Mutating a nanobody against a Terrabacteria AMP-binding enzyme

An alanine on a helix near the target's C terminus lies at the center of this site, its side chain so small that a binder can reach the backbone beside it. The target is an AMP-binding enzyme from the Terrabacteria group, possibly a single domain of it.

Target sequence: MIVDGWLATGDRMSTNGDGVLTFVGRTKQIIVHDGSNICPQEVEDALQEHPDVSGAVAVGIHDLVHGENVRAYVTLLPNDPAPTESELITFARDRIGYKAPTSIVVLDQLPLNATGKVNRVAIRAMANQAAS

Starting nanobody: QVQLQESGGGLVQAGGSLRLSCAASGSAISNQVTTWYRQAPGKQREWVATMDNEGGTVYASSVEGRFTLSRDNAKNTVYLQMNSLKPEDTAVYYCNLLDDDRFYWGQGTQVTVSS

The two are predicted to dock like this:
């Protein structure tokens, strides 16, 4: 991810200061798995190709071995039988390989912010609950 | 050094109310994400509610409509108003601050709701 030439300085600091804050915020959304950058949007798009998935949000969760693993939170359309976690992971793996989630949590609904968009901050907080 | 101090816990009868406080130092709470978690004996820590960095609030379904987040920026404190308390709300409540990519935790405050 490149904003305002931040990479030209070799670190997260920009020449103007404002670029540093913007780049840091956008960099925080990238998931780093085994040293590889994974864009959450790519994971989300892959999952949403599944006919039973109505929404998807991907976040990184800390992992001692891999740095971060991908966790996705999904909502499902009514279906009988509903897809299992394993089936959804396999579906994603067939499409995006190593970038696929290692875990998937099904929610009744995705949390929304005041503007009606998915509240990614709340999703990240949910993902943090198991750390201690 | 970022530090969080929870307070306001205690023993209350079912149907009662408590207000928890999370006072922060070392970082301004107004620009950061504050989250309450709770952990009942023998259970995993569960997410309760989050105030995002713009002041928007999201609640777990088990507490929505009963719990309300607010903040006082002058006191650098976030509050969790807990109404209509139930025995299943009994837990240690932890405040968490996400400042950049780092999580900071308080020590927890005990809430006990008797039937």
């Amino acid at each position: 991810m490149i904003v305002d030439g931040w990479l030209a300085t070799g670190d997260r600091m920009s020449t103007n200061g404002d670029g540093v804050l913007t780049f840091v915020g956008r960099t925080k959304q990238i998931i780093v798995h085994d040293g590889s950058n994974i864009c959450p949007q790519e994971v989300e798009d892959a999952l949403q190709e599944h006919p039973d998935v109505s929404g998807a949000v991907a976040v990184g969760i800390h992992d001692l071995v891999h740095g971060e693993n991908v966790r996705a939170y999904v909502t499902l359309l009514p279906n009988d039988p509903a897809p299992t976690e394993s089936e959804l992971i396999t579906f994603a793996r067939d499409r995006i390989g190593y970038k696929a989630p290692t875990s998937i949590v099904v929610l009744d609904q995705l949390p929304l912010n005041a503007t009606g968009k998915v509240n990614r901050v709340a999703i990240r907080a949910m993902a943090n609950q198991a750390a201690s | 050094q970022v530090q969080l101090q929870e307070s306001g816990g205690g023993l209350v009868q079912a149907g009662g109310s408590l207000r928890l406080s999370c006072a922060a130092s070392g970082s301004a709470i107004s620009n950061q994400v504050t989250t309450w978690y709770r952990q009942a004996p023998g259970k995993q820590r569960e997410w309760v509610a989050t105030m995002d960095n713009e002041g928007g609030t999201v609640y777990a379904s088990s507490v929505e409509g009963r719990f309300t987040l607010s903040r006082d920026n002058a006191k650098n404190t976030v509050y969790l108003q807990m109404n209509s308390l139930k025995p299943e709300d009994t837990a240690v409540y932890y405040c968490n601050l996400l400042d950049d990519d780092r999580f900071y935790w308080g020590q927890g405050t005990q809430v006990t709701v008797s039937s």

Every structure and outcome here is computed, and none is measured in an assay. Numbering runs sequentially along each chain and follows no antibody scheme.

Initially, binder Thr35, Tyr37 and Trp47 surround that alanine, target Ala125. Binder Val33 and Asp52 rest on target Val121, while binder Asp100 and Asp101 reach target Lys28. Each candidate mutates the binder, starting from the running best.

Candidate 1 has aspartate in place of Asn31, threonine in place of both Gly56 and Arg102, and leucine in place of Phe103. Only Phe103 has a steady partner beforehand, target Asn128. The set is predicted to improve binding greatly and becomes the running best. Thr56 in CDR2 now meets target Asn113 and Leu103 keeps the Asn128 contact, though binder Tyr37 loses its hydrogen bond to that residue and binder Thr35 eases off target Ala125. The added side chain at 56 may help, but its share is not isolated.

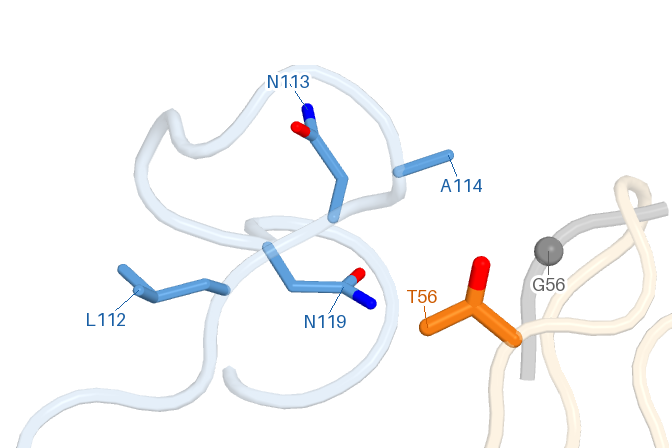
Threonine (orange) in place of Gly56 (gray), with target Leu112, Asn113, Ala114 and Asn119 (blue). These views use one predicted model apiece and draw its polar contacts as dashes; only those that persist from model to model count as bonds in the text.

Candidate 2 puts tyrosine in place of Thr35, which grazes target Ala125, and asparagine in place of Asp52, which hydrogen-bonds to target Asn119 and lies against Val121. It underperforms badly in silico, with no reliable placement on the target. The ring may crowd the helix, or the amide may be a poorer acceptor than the carboxylate.

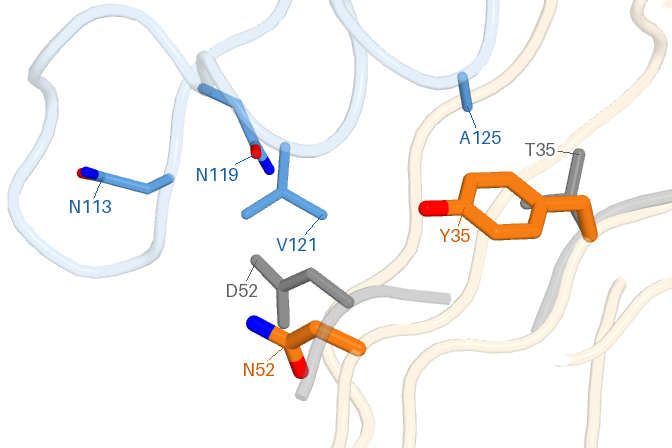
Asparagine in place of Asp52 and tyrosine in place of Thr35, overlaid on the earlier pose near target Asn119, Val121 and Ala125.

Candidate 3 carries proline in place of Val33, glutamate in place of Asp52, glycine in place of Thr56 and lysine in place of Leu103. Between them, the old residues touch target Val121, Asn119, Asn113 and Asn128. Predicted binding is severely impaired, and the pose is uncertain. Among several possible causes, glutamate keeps the charge but may overshoot target Asn119.

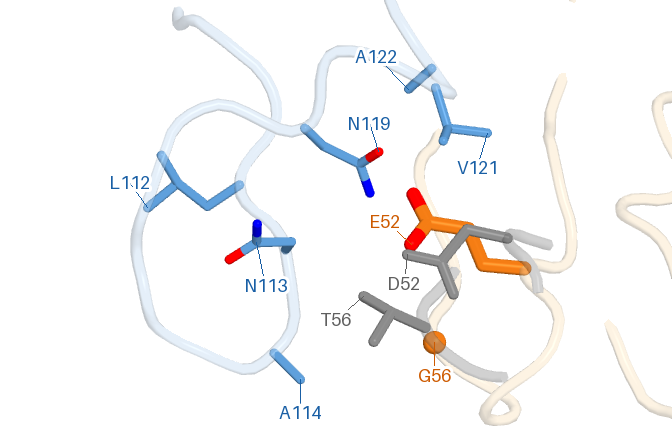
Glutamate in place of Asp52 and glycine in place of Thr56, on the earlier pose beside target Asn113, Asn119 and Val121.

Candidate 4 tries asparagine in place of Asp52, the partner of target Asn119, with threonine in place of Asn53, which brushes target Val121. In silico it falls far below the running best and yields no dependable complex. Because Asn53 makes so little contact, suspicion falls on the lost carboxylate, without proof.

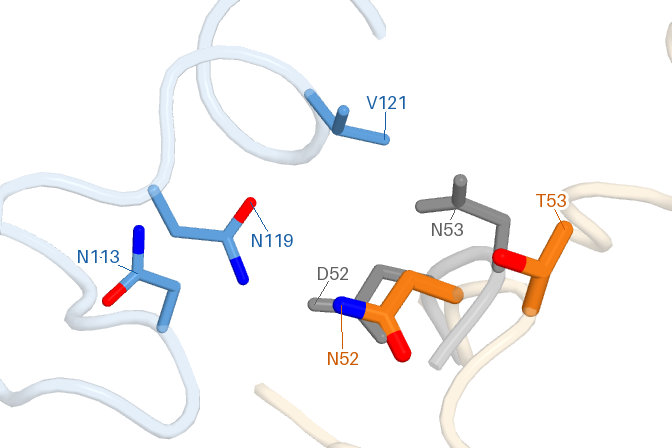
Asparagine in place of Asp52 and threonine in place of Asn53, on the earlier pose with target Asn113, Asn119 and Val121.

Candidate 5 sets glutamate in place of Val33 and glutamine in place of Thr50, which lean on target Val121 and Ala125 respectively. The pair is predicted to impair binding sharply, leaving the contacts unresolved. Long polar side chains probably pay to shed water against these nonpolar residues and gain little in return.

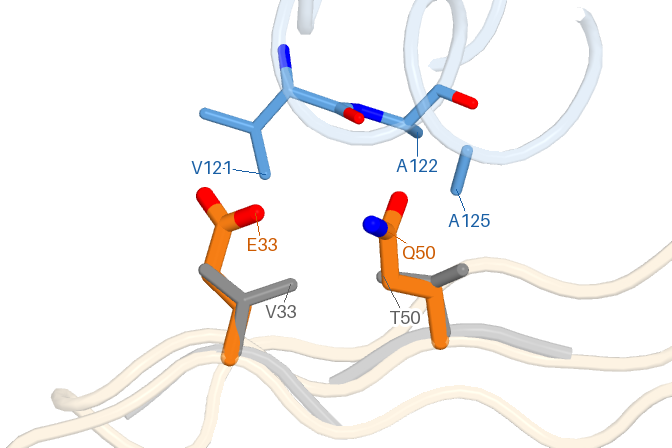
Glutamine in place of Thr50 and glutamate in place of Val33, on the earlier pose facing target Val121, Ala122 and Ala125.

Candidate 6 has leucine in place of Thr35 and arginine in place of Thr50, both by target Ala125. It adds glycine in place of Thr56, on target Asn113, and glutamate in place of Asp101, just reaching target Lys28. It underperforms heavily in silico and finds no clear seat. Arginine may be too large for the space over the helix.

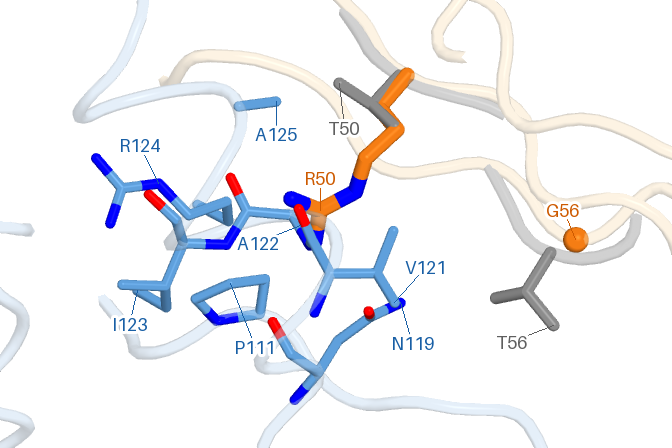
Arginine in place of Thr50 and glycine in place of Thr56, on the earlier pose near target Val121, Ala122 and Ala125.

Candidate 7 puts isoleucine in place of Leu98 and arginine in place of Asp99, CDR3 residues without lasting target contact. It outperforms the running best in silico, and both mutations are carried forward. Ile98 only skims target Asn128 and Arg99 has no steady partner, so the contacts do not explain the gain.

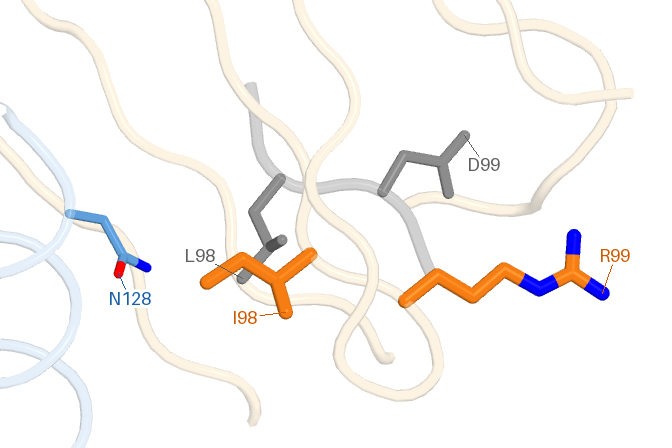
Isoleucine in place of Leu98 and arginine in place of Asp99, with target Asn128.

Candidate 8 brings tryptophan in place of Thr50, against target Ala125, and tyrosine in place of Thr56, against target Asn113. A large loss of binding is predicted, with no trustworthy pose. Aromatic rings may hold the surfaces apart where threonines fit closely.

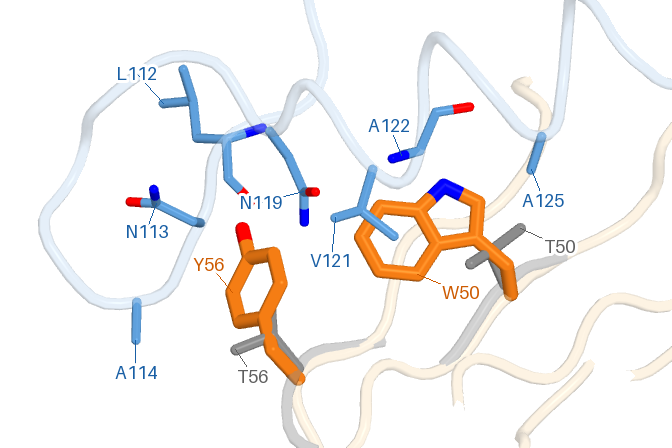
Tyrosine in place of Thr56 and tryptophan in place of Thr50, on the earlier pose with target Asn113, Ala122 and Ala125.

Candidate 9 combines glutamate in place of Asp52, aspartate in place of Asn53, asparagine in place of Thr56 and phenylalanine in place of Asp100. The old CDR2 residues contact target Asn119, Val121 and Asn113, while Asp100 by now has no steady partner. The combination greatly underperforms in silico, and its placement is unclear. Adjacent acids might disturb the loop's approach to target Asn119.

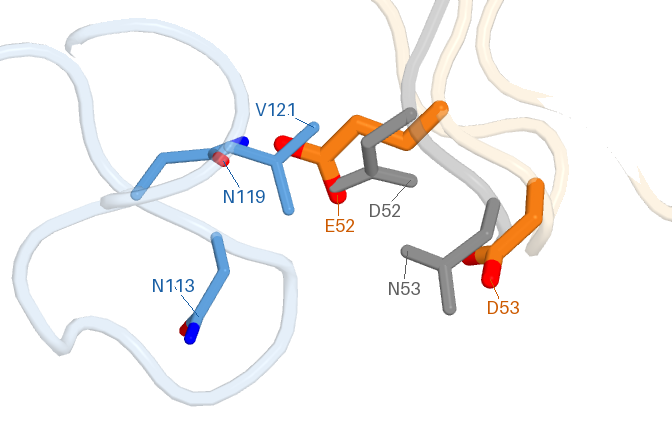
Glutamate in place of Asp52 and aspartate in place of Asn53, on the earlier pose beside target Asn113, Asn119 and Val121.

Candidate 10 has glycine in place of Thr56, next to target Asn113, and aspartate in place of Val58, which nestles against target Pro111 and Ala122. These mutations are predicted to impair binding severely, and no convincing complex emerges. Burying a charge against proline and alanine is a plausible cost, as is losing the threonine contact.

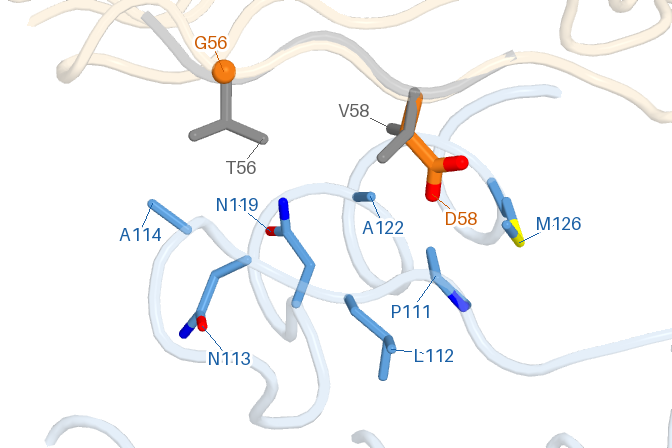
Aspartate in place of Val58 and glycine in place of Thr56, on the earlier pose near target Pro111, Asn113 and Ala122.

Candidate 11 uses threonine in place of both Val33 and Asn53, near target Val121, arginine in place of Thr50, on target Ala125, and leucine in place of Ile98, at the edge of target Asn128. It trails far behind in silico, without a settled pose. Arginine at 50 is again a suspect, though again accompanied by other mutations.

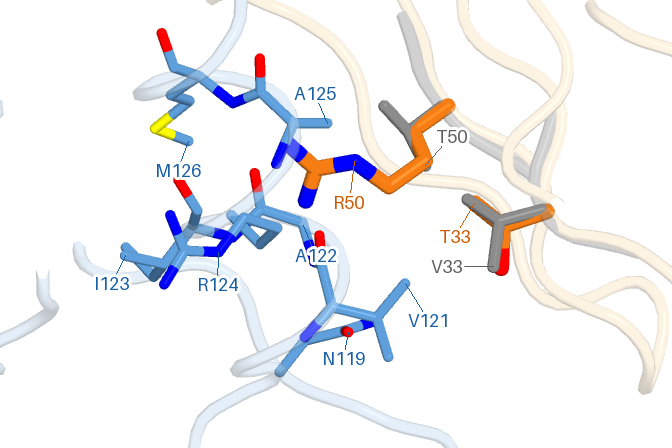
Arginine in place of Thr50 and threonine in place of Val33, on the earlier pose facing target Val121, Ala122 and Ala125.

Candidate 12 puts isoleucine in place of Thr35, now back against target Ala125, and phenylalanine in place of Ile98, lightly touching target Asn128. Predicted binding drops steeply, and no contacts can be assigned. Both replacements are larger, suggesting little room for extra hydrophobic bulk.

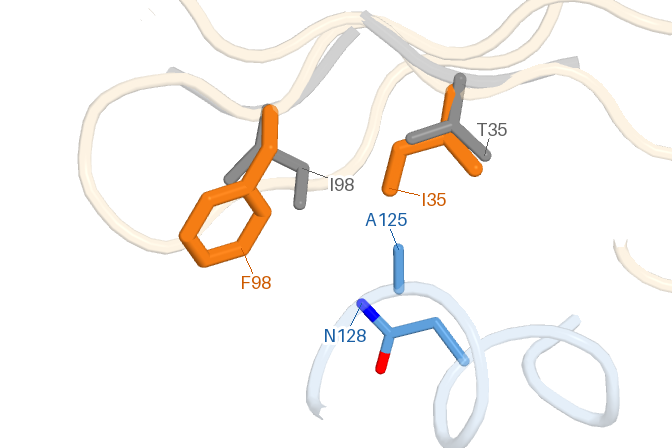
Phenylalanine in place of Ile98 and isoleucine in place of Thr35, on the earlier pose with target Ala125 and Asn128.

Candidate 13 has isoleucine in place of Ser30, which lacks a steady contact, and asparagine in place of Val58, on target Pro111 and Ala122. It is predicted to improve binding and becomes the running best. Asn58 retains that packing and adds hydrogen bonds to target Asn119 and the backbone of target Leu112. Binder Glu64 also gains a hydrogen bond to target Gln109, while Ile30 stays off the interface. The compact amide, both donor and acceptor, is the likelier contributor, though it is not tested alone.

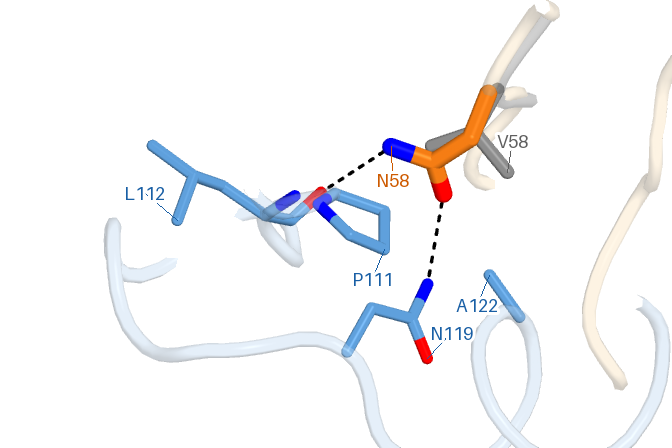
Asparagine in place of Val58, with target Pro111, Leu112, Asn119 and Ala122.

Candidate 14 carries threonine in place of Val33, asparagine in place of Asp52, and phenylalanine in place of both Ile98 and Leu103. The first pair covers target Val121 and Asn119, and the second adjoins target Asn128. In silico it underperforms by a wide margin, with no reliable pose. Losing Asp52 could be responsible, as could crowding by the rings.

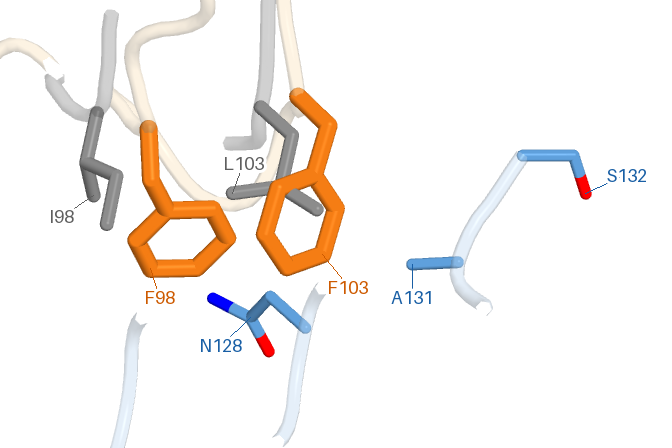
Phenylalanine in place of both Leu103 and Ile98, on the earlier pose near target Asn128, Ala131 and Ser132.

Candidate 15 sets valine in place of Thr35, on target Ala125, and methionine in place of Asn58, hydrogen-bonded to target Leu112 and Asn119. Modelled binding is greatly impaired and the geometry is uncertain. Methionine cannot reproduce the amide's bonds, but Val58 was tolerated without them, so its length or the missing Thr35 hydroxyl may also matter.

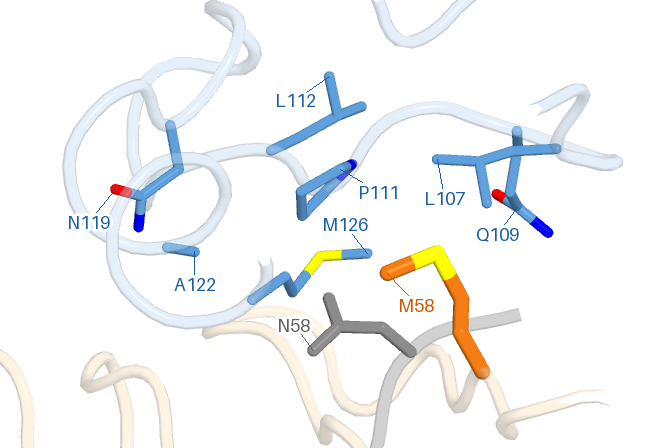
Methionine in place of Asn58, with target Pro111, Leu112, Asn119 and Ala122.

Candidate 16 tries threonine in place of Asp52, at target Asn119 and Val121, and glutamate in place of Thr56, at target Asn113. It strongly underperforms in silico and cannot be placed with confidence. A hydroxyl at 52 may be a poor stand-in for the carboxylate.

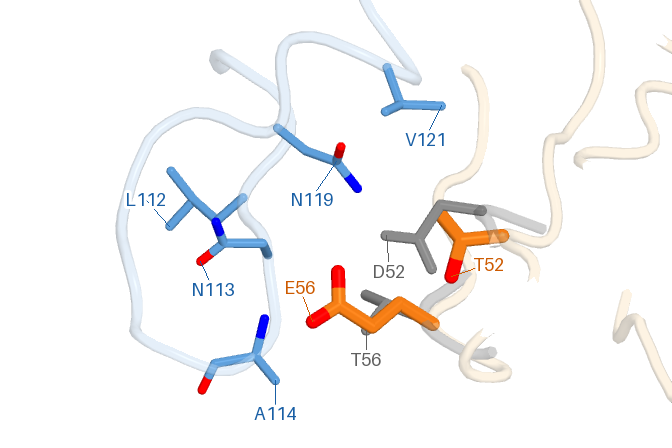
Threonine in place of Asp52 and glutamate in place of Thr56, on the earlier pose beside target Asn113, Asn119 and Val121.

Candidate 17 has isoleucine in place of Thr50, serine in place of Asp52, valine in place of Thr56 and glycine in place of Asn58. The old side chains span the target's loop and helix, from Pro111 to Ala125. Binding is predicted to suffer greatly, and no firm pose results. Removing the groups that bond to target Asn119 and Leu112 is a likely cause.

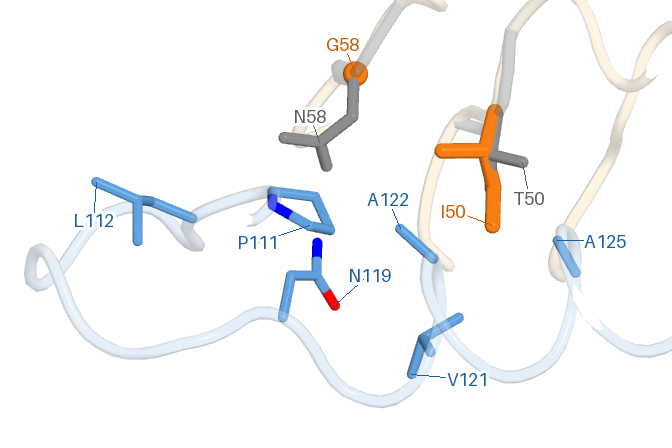
Glycine in place of Asn58 and isoleucine in place of Thr50, on the earlier pose with target Pro111, Asn119 and Ala125.

Candidate 18 puts glycine in place of Val33, on target Val121, and methionine in place of Asn58, which bridges target Leu112 and Asn119. It falls well short in silico, a large loss with no credible complex. Glycine presumably leaves target Val121 less covered, on top of the loss of the amide.

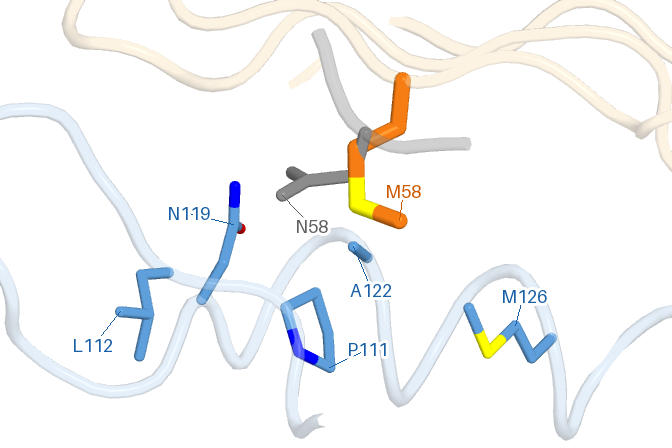
Methionine in place of Asn58, near target Pro111, Leu112, Asn119, Ala122 and Met126.

The overall best is candidate 13, which far outperforms the start in silico and has a confidently predicted interface. It carries Ile30, Asp31, Thr56, Asn58, Ile98, Arg99, Thr102 and Leu103.

Final nanobody: QVQLQESGGGLVQAGGSLRLSCAASGSAIIDQVTTWYRQAPGKQREWVATMDNEGTTNYASSVEGRFTLSRDNAKNTVYLQMNSLKPEDTAVYYCNLIRDDTLYWGQGTQVTVSS

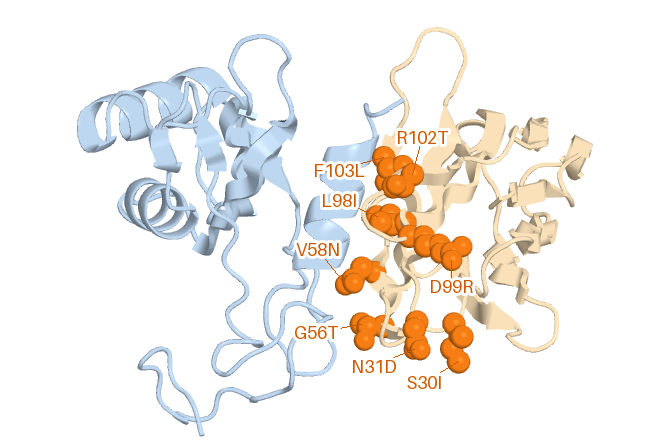
The whole final complex, with the target pale blue, the binder pale orange and side chains that differ from the start as orange spheres.

The predictions favor short polar side chains in CDR2 against the target's loop: Asp52 and Asn58 bonding to target Asn119, Asn58 also reaching the target's Leu112 backbone, and Thr56 beside target Asn113. Along the helix they favor compact residues, with binder Val33 on target Val121, Thr35 and Thr50 on target Ala125, and Leu103 on target Asn128. The binder's framework completes the interface. Its aromatic Tyr37 and Trp47 cover the helix, Arg45 and Trp105 bond to the target's C-terminal backbone, and Glu64 meets target Gln109.

The predictions disfavor candidates with added bulk at binder positions 35 or 50, any tested replacement of Val33, Asp52 or Thr56, or aspartate, methionine or glycine at 58. Since mutations always come in groups, each of these preferences is an inference. Together they point to a close fit over the helix and well-placed hydrogen bonds to the neighboring loop.